# Designing a minibinder for a Shewanella DUF924 protein

The target is a DUF924 domain-containing protein from Shewanella.

Target sequence: MEQFLQQWFHHYEKGEGVEAKELSQETLSHWQQLLGGAKSGELEHWQKNPPGRLALILLMGPVAHLLEDEAALALQLKARDLCVSGVDRGFDTQLEPLQRRCFYDPLFYSSKSEDRALLVRLLEGMQSHMATTARPAWSHWYQQASLAN

Starting binder sequence: MARLIAEAYGAYERLASYIDDPEHERLAEEALRRLQELAEQLKVEAERVIAESGGHPSPREMIELIFAKSIQRDARRLARRLARLKRRWRGGQ

Here is the predicted structure of the unmutated complex.
């Protein structure tokens, strides 16, 4: 999972990979294999630690959508369940701020009012631990979560 | 875009709960119609984001564009699936 997270955050921070054709064939093949493993349950043990659970959330969310998987919408619902149960176990608080923000993606994209309320509380809990240089990003996330959507 | 994406997942979840049950055909149709409306709104919003960024969306905008494209594709796929199921339930045409 560490190689996947390095690849994902590299492309994420660079703003690359809006379309699958923008990725190298090696990266595409690797992510397709991992997504297949996540769907089959082969990677279920990854959910037992914070980085592994984050990797599954990213695979079942943005990676599944990027690769145009037929089950992408259903997988995003499963990513939400991984996020919520991970929060119950305190896995989110063990991640660096950018990773933690990505861990919460399923809550940002949920129509459930309890998920929105949870998201606001989680972001409030992050505030005291944010470095000064990261506070503008946090303020944007908080504003987005606090609005009606 | 985040709000539209979230509402689309809500509509999808409802559609998924009804789509294979002929007794809930009307509820499946309503959920599909809502998902299609949201997919169209996402298309318009995605075009606006690309134009306003000058073709260089931020990393977060990039992720939301990926979601928007996928939702549009899947709304079309699910419409075809429901149409096929309705024909089967009615004994074909």
């Amino acid at each position: 999972m560490e190689q996947f997270l390095q690849q994902w955050f590299h492309h994420y921070e660079k703003g690359e990979g809006v379309e699958a054709k923008e990725l190298s064939q090696e990266t595409l093949s690797h992510w397709q294999q991992l997504l297949g493993g996540a769907k089959s349950g082969e990677l279920e043990h990854w959910q037992k630690n914070p980085p592994g659970r984050l990797a599954l959330i990213l695979l079942m969310g943005p990676v599944a959508h990027l690769l145009e998987d037929e089950a992408a919408l259903a997988l995003q619902l499963k990513a939400r369940d991984l996020c919520v149960s991970g929060v119950d176990r305190g896995f989110d608080t063990q991640l660096e701020p950018l990773q933690r923000r990505c861990f919460y993606d399923p809550l940002f994209y949920s129509s459930k009012s309890e998920d929105r309320a949870l998201l606001v509380r989680l972001l409030e809990g992050m505030q005291s631990h944010m470095a000064t240089t990261a506070r503008p990003a946090w303020s944007h996330w908080y504003q987005q979560a606090s609005l009606a959507n | 875009m985040a709000r539209l994406i979230a509402e689309a997942y809500g509509a999808y979840e409802r559609l998924a709960s009804y789509i294979d049950d002929p007794e809930h055909e009307r509820l499946a149709e309503e959920a599909l119609r809502r998902l299609q409306e949201l997919a169209e709104q996402l298309k318009v919003e995605a075009e606006r984001v690309i134009a306003e960024s000058g073709g260089h969306p931020s990393p977060r905008e990039m992720i939301e564009l990926i979601f928007a494209k996928s939702i549009q594709r899947d709304a079309r796929r699910l419409a075809r699936r429901l149409a096929r199921l309705k024909r089967r339930w009615r004994g074909g045409q």

All structures and outcomes described here come from computation, not from laboratory measurement.

## Binder helix 1 and the later turns of helix 3

Trial 1. Binder Asp74, in helix 3, rests against target Leu73. What does the hydrophobic substitution D74L do?

Result: It is expected to reduce affinity, so the starting design remains the parent, the design on which the next trial builds. Leucine still touches Leu73, but binder Arg77 loses its hydrogen bond to the backbone of target Glu70. This spot may suit a polar side chain better.

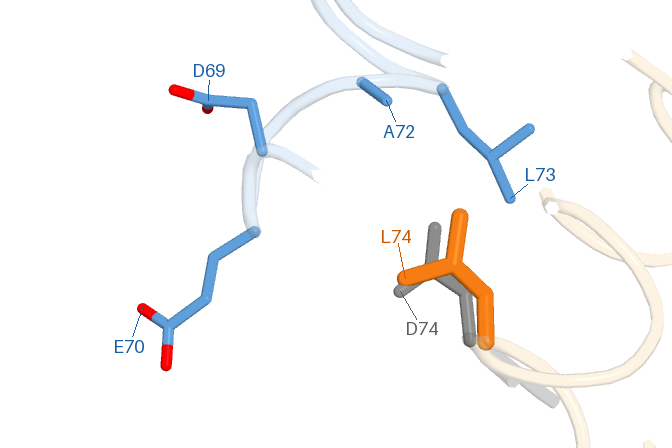
D74L, with the old side chain in gray, the new one in orange, and target Asp69, Glu70, Ala72 and Leu73 in blue. The close-ups each come from a single predicted structure, whose polar contacts are dashed; the text follows the consensus of the predictions, so the two can differ.

Trial 2. Binder Ile5, in helix 1, lies against target Tyr109. How does I5Y fare?

Result: It is predicted to be severely damaging and is discarded. No reliable bound arrangement emerges, so crowding by the larger ring is only a possible explanation.

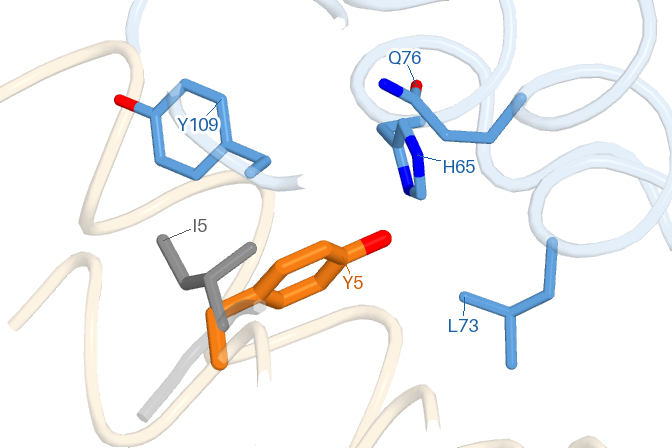
I5Y beside target His65, Leu73, Gln76 and Tyr109.

Trial 3. Binder Arg3, early in helix 1, touches target Asn149. Does R3N matter?

Result: Predicted binding is essentially unchanged, and the parent stays. Asparagine hydrogen-bonds to target Arg116 instead, perhaps an even trade.

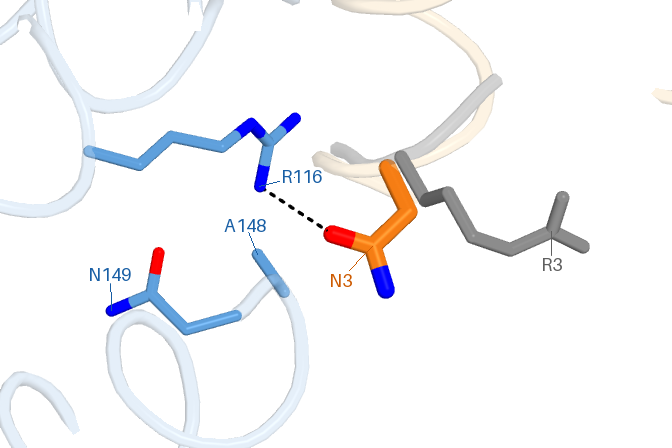
R3N with target Arg116, Ala148 and Asn149.

Trial 4. Binder Arg73, in helix 3, leans on target Glu68. What follows from R73N?

Result: The substitution is predicted to be tolerated but is not kept. Asparagine hardly reaches Glu68, suggesting that this contact contributes little in this parent.

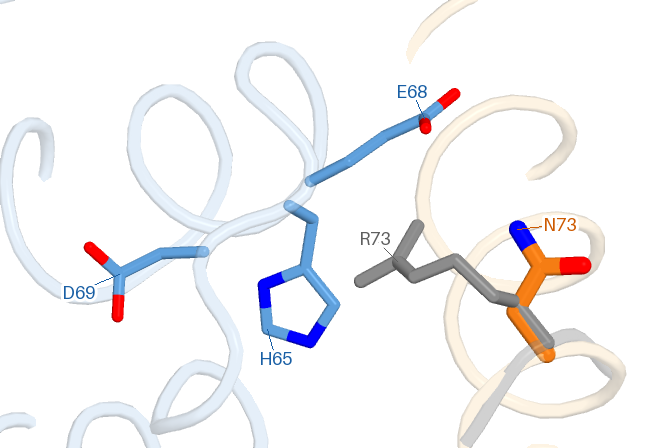
R73N near target His65, Glu68 and Asp69.

Trial 5. What if binder Arg3, next to target Asn149, is shortened through R3S?

Result: Expected affinity stays about level, and the parent keeps arginine. Serine makes no lasting target contact, so position 3 appears dispensable to the interface.

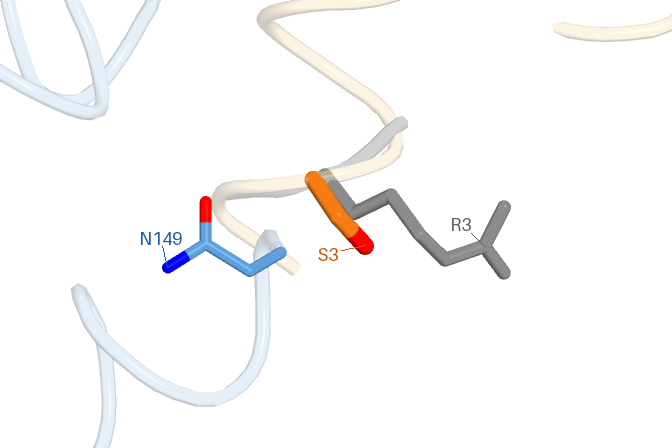
R3S and target Asn149.

Trial 6. Binder Lys69, in helix 3, only grazes target Glu19 and Glu68. What is the effect of K69R?

Result: It is predicted to be neutral and is not adopted. Arginine forms a salt bridge with Glu19, but such pairs often gain little when water competes for both charges.

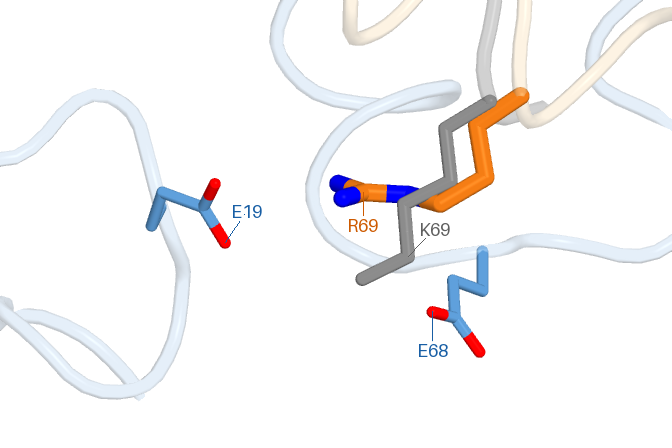
K69R with target Glu19 and Glu68.

## The target surface around His65, Gln76 and Tyr109

Trial 7. In helix 3, binder Met62 touches target Gly15, Glu16 and Val18, while binder Phe67 nestles among target Gly61, Pro62, His65, Gln76 and Tyr109. What do M62R and F67Y do together?

Result: The pair is predicted to boost binding, and this design becomes the parent. Arginine keeps the Gly15 and Val18 contacts, hydrogen-bonds to the Gly15 backbone and forms a salt bridge with target Glu22. Tyrosine fills the same pocket as phenylalanine and hydrogen-bonds to Gln76. Adding polar bonds while preserving packing probably helps, though neither substitution can be credited alone.

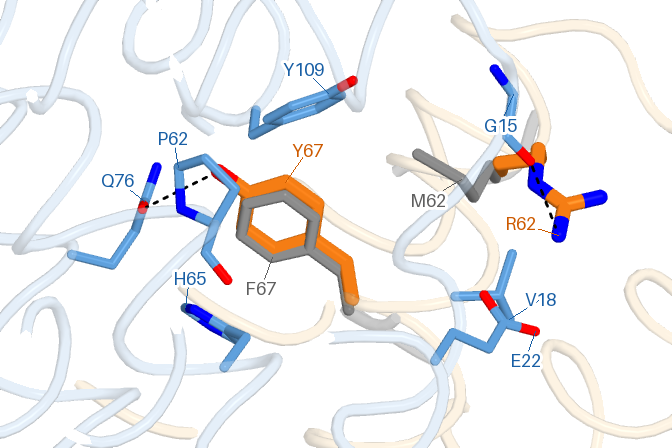
M62R and F67Y among target Gly15, Val18, Glu22, Pro62, His65, Gln76 and Tyr109.

Trial 8. Binder Tyr67 now occupies that pocket, bonded to target Gln76. How does the smaller ring of Y67H compare?

Result: It is predicted to bind about as tightly, and tyrosine stays. Histidine hydrogen-bonds to target His65 and lies against His65, Gln76 and Tyr109. The bond to Gln76 therefore seems replaceable when a ring remains.

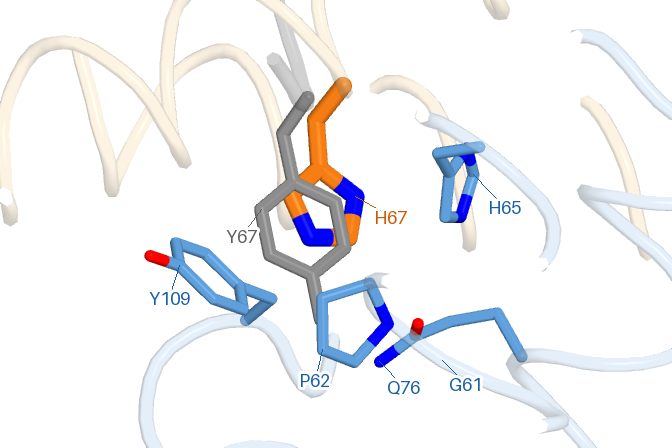
Y67H with target Gly61, Pro62, His65, Gln76 and Tyr109.

Trial 9. Binder Ala2, in helix 1, contacts target Tyr109 and Gln144, and binder Leu78, in helix 3, brushes target Leu73. What comes of A2D with L78M?

Result: This design is predicted to bind more weakly and is dropped. Aspartate retains only Tyr109, methionine finds no stable partner, and binder Glu64 loses its hydrogen bond and packing with Tyr109. The added charge may disturb Glu64, although the two substitutions are not tested separately.

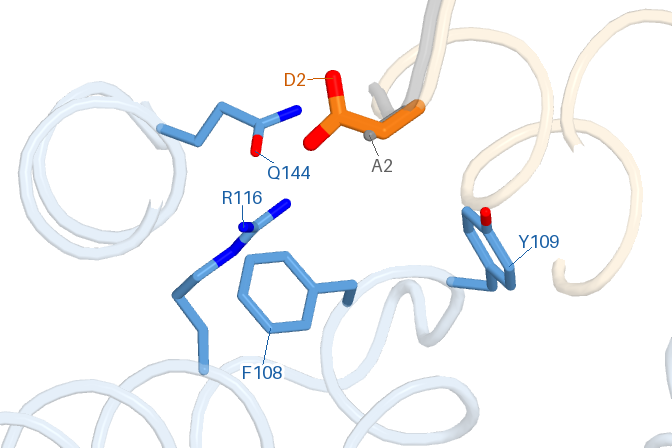
A2D near target Phe108, Tyr109, Arg116 and Gln144.

Trial 10. Binder Ile5 touches target Tyr109. Binder Arg60, in helix 3, forms a salt bridge with target Asp105 but lies against the like-charged target Arg101. How do I5F and R60Q fare?

Result: Together they are predicted to diminish binding, so neither is kept. Glutamine hydrogen-bonds to Arg101 and touches target His140, giving up the salt bridge. Phenylalanine still meets Tyr109, but binder Ala2 and Ala6 no longer do. The bulky ring, the missing charge or both could be responsible.

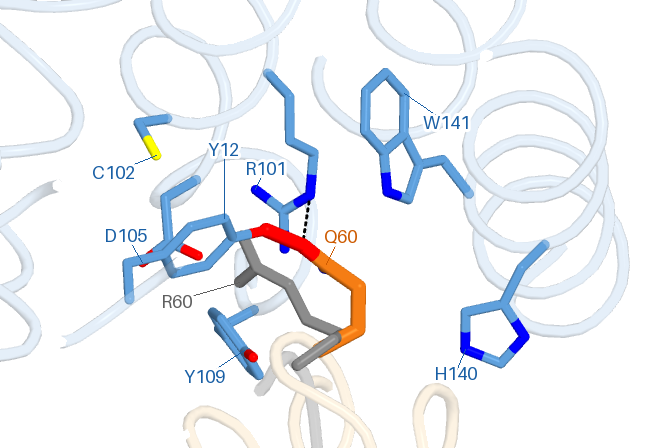
R60Q with target residues including Arg101, Asp105 and His140.

Trial 11. Binder Tyr67 sits against target Gly61, Pro62, His65 and Tyr109 and bonds to Gln76. What happens with Y67N?

Result: It is expected to reduce affinity sharply and is rejected. The complex cannot be modelled with confidence. Since phenylalanine, tyrosine and histidine are all accommodated, asparagine probably lacks the ring surface this pocket needs.

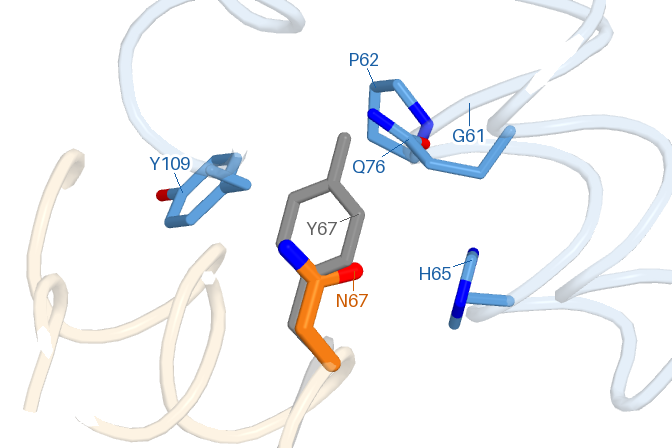
Y67N amid target Gly61, Pro62, His65, Gln76 and Tyr109.

Trial 12. Binder Tyr9, in helix 1, hydrogen-bonds to target His65 and touches target Leu73, Gln76 and Tyr109. What does Y9I bring?

Result: The substitution is predicted to be advantageous and joins the parent. Isoleucine touches only Gln76, while binder Ser70 gains a hydrogen bond to His65. A smaller side chain may let helix 3 settle better, but the contacts alone do not clearly explain the gain.

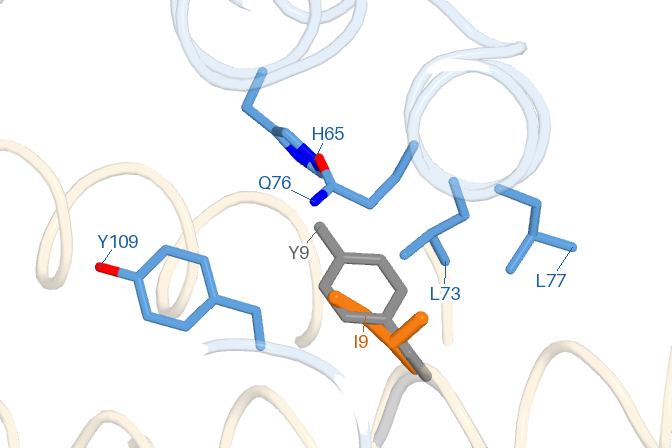
Y9I beside target His65, Leu73, Gln76, Leu77 and Tyr109.

## Helix 3 along the target's acidic loop and N-terminal region

Trial 13. Binder Ser70 touches and hydrogen-bonds to target His65, and binder Arg73 now forms a salt bridge with target Glu68. What is the effect of S70K plus R73N?

Result: Weaker binding is predicted, and the parent stands. Lysine contacts target His65, Glu68, Asp69 and Ala72 and bonds to the Asp69 backbone, but the His65 hydrogen bond and Glu68 salt bridge disappear. The earlier tolerance of R73N casts suspicion on lysine, although Arg73 had no salt bridge to lose then.

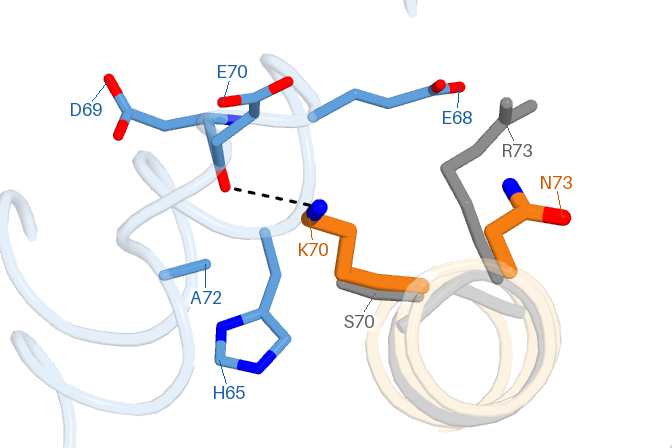
S70K and R73N with target His65, Glu68, Asp69, Glu70 and Ala72.

Trial 14. Binder Arg62 touches target Gly15 and bonds to its backbone, while binder Asp74 meets target Leu73. How does R62Q with D74W turn out?

Result: The combination is predicted to be damaging and is set aside. Glutamine shifts to target Tyr12 and Ala20 without the backbone bond, tryptophan rests on target Glu70, and binder Tyr12 loses target Ala74 and Leu77. Either the lost bond or tryptophan's bulk might account for this.

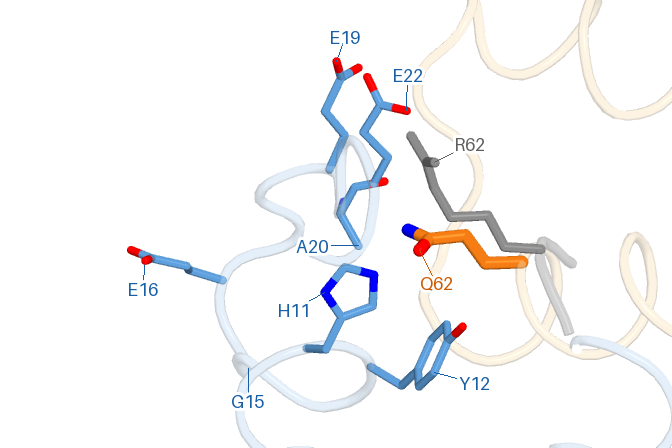
R62Q with target residues including Tyr12, Gly15, Ala20 and Glu22.

Trial 15. Binder Asp74 still contacts only target Leu73. What does D74Q change?

Result: It is expected to enhance affinity and is carried forward. Glutamine keeps Leu73, touches target Glu70 and hydrogen-bonds to the backbones of target Asp69 and Glu70. Leucine also removed the negative charge, in an earlier parent and without benefit, so the amide's hydrogen bonds are the likelier explanation.

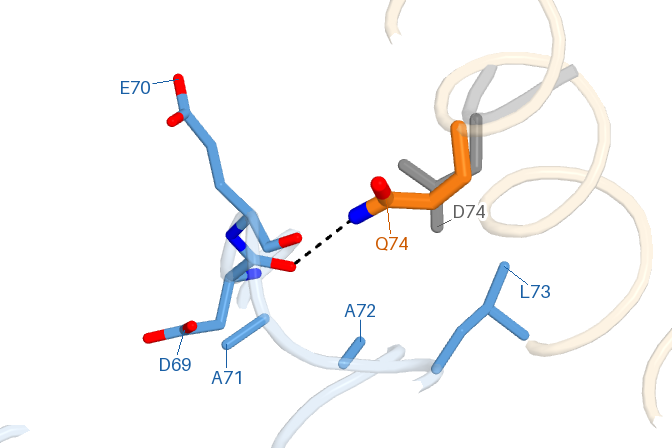
D74Q alongside target Asp69, Glu70, Ala71, Ala72 and Leu73.

Trial 16. Binder Arg3 now just skims target Ala148, and binder Pro59, early in helix 3, rests on target Tyr12. What do R3M and P59N do?

Result: They are predicted to be tolerated, with no clear gain, and are not kept. Methionine contacts Ala148, while asparagine touches target Tyr12 and bonds to its backbone. These contacts may be too peripheral to matter.

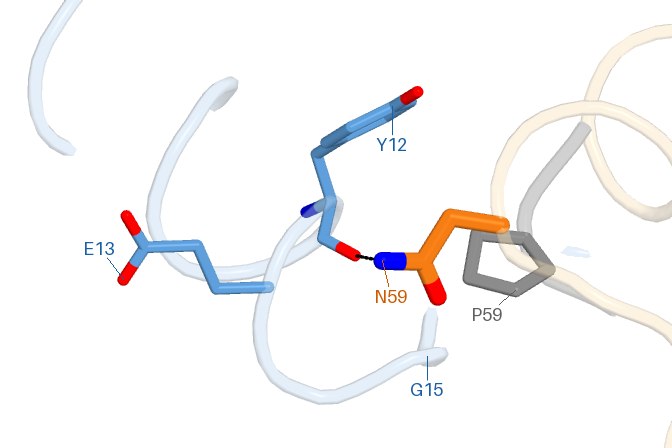
P59N near target Tyr12, Glu13 and Gly15.

## The whole interface

The best design carries Y9I, M62R, F67Y and D74Q. Its interface is modelled with confidence, and it is predicted to bind far more tightly than the starting design.

Final binder sequence: MARLIAEAIGAYERLASYIDDPEHERLAEEALRRLQELAEQLKVEAERVIAESGGHPSPRERIELIYAKSIQRQARRLARRLARLKRRWRGGQ

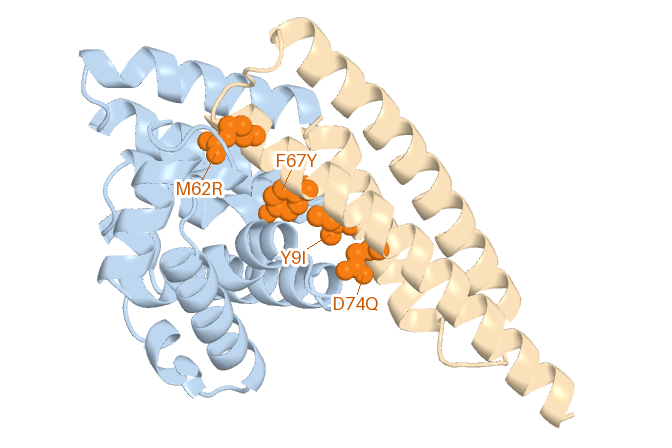
The final complex, with the target in pale blue, the binder in pale orange and the side chains that differ from the start as orange spheres.

The predictions favor a ring at binder position 67, against target His65, Gln76 and Tyr109. Around it, they favor polar side chains that hydrogen-bond to the target: Gln74 to the backbone of the acidic loop, Ser70 to His65, and possibly Arg62, whose backbone partner in the final model is His11. On binder helix 1, isoleucine is preferred to tyrosine at positions 5 and 9.

Paired trials suggest, less firmly, keeping binder Ala2 and Glu64 against target Tyr109, and binder Arg60 paired with target Asp105. Binder positions 3, 59 and 69 appear permissive for the residues tried. The predictions argue against asparagine at 67, large aromatics at 5 and hydrophobic residues at 74, and more tentatively against aspartate at 2 and lysine at 70.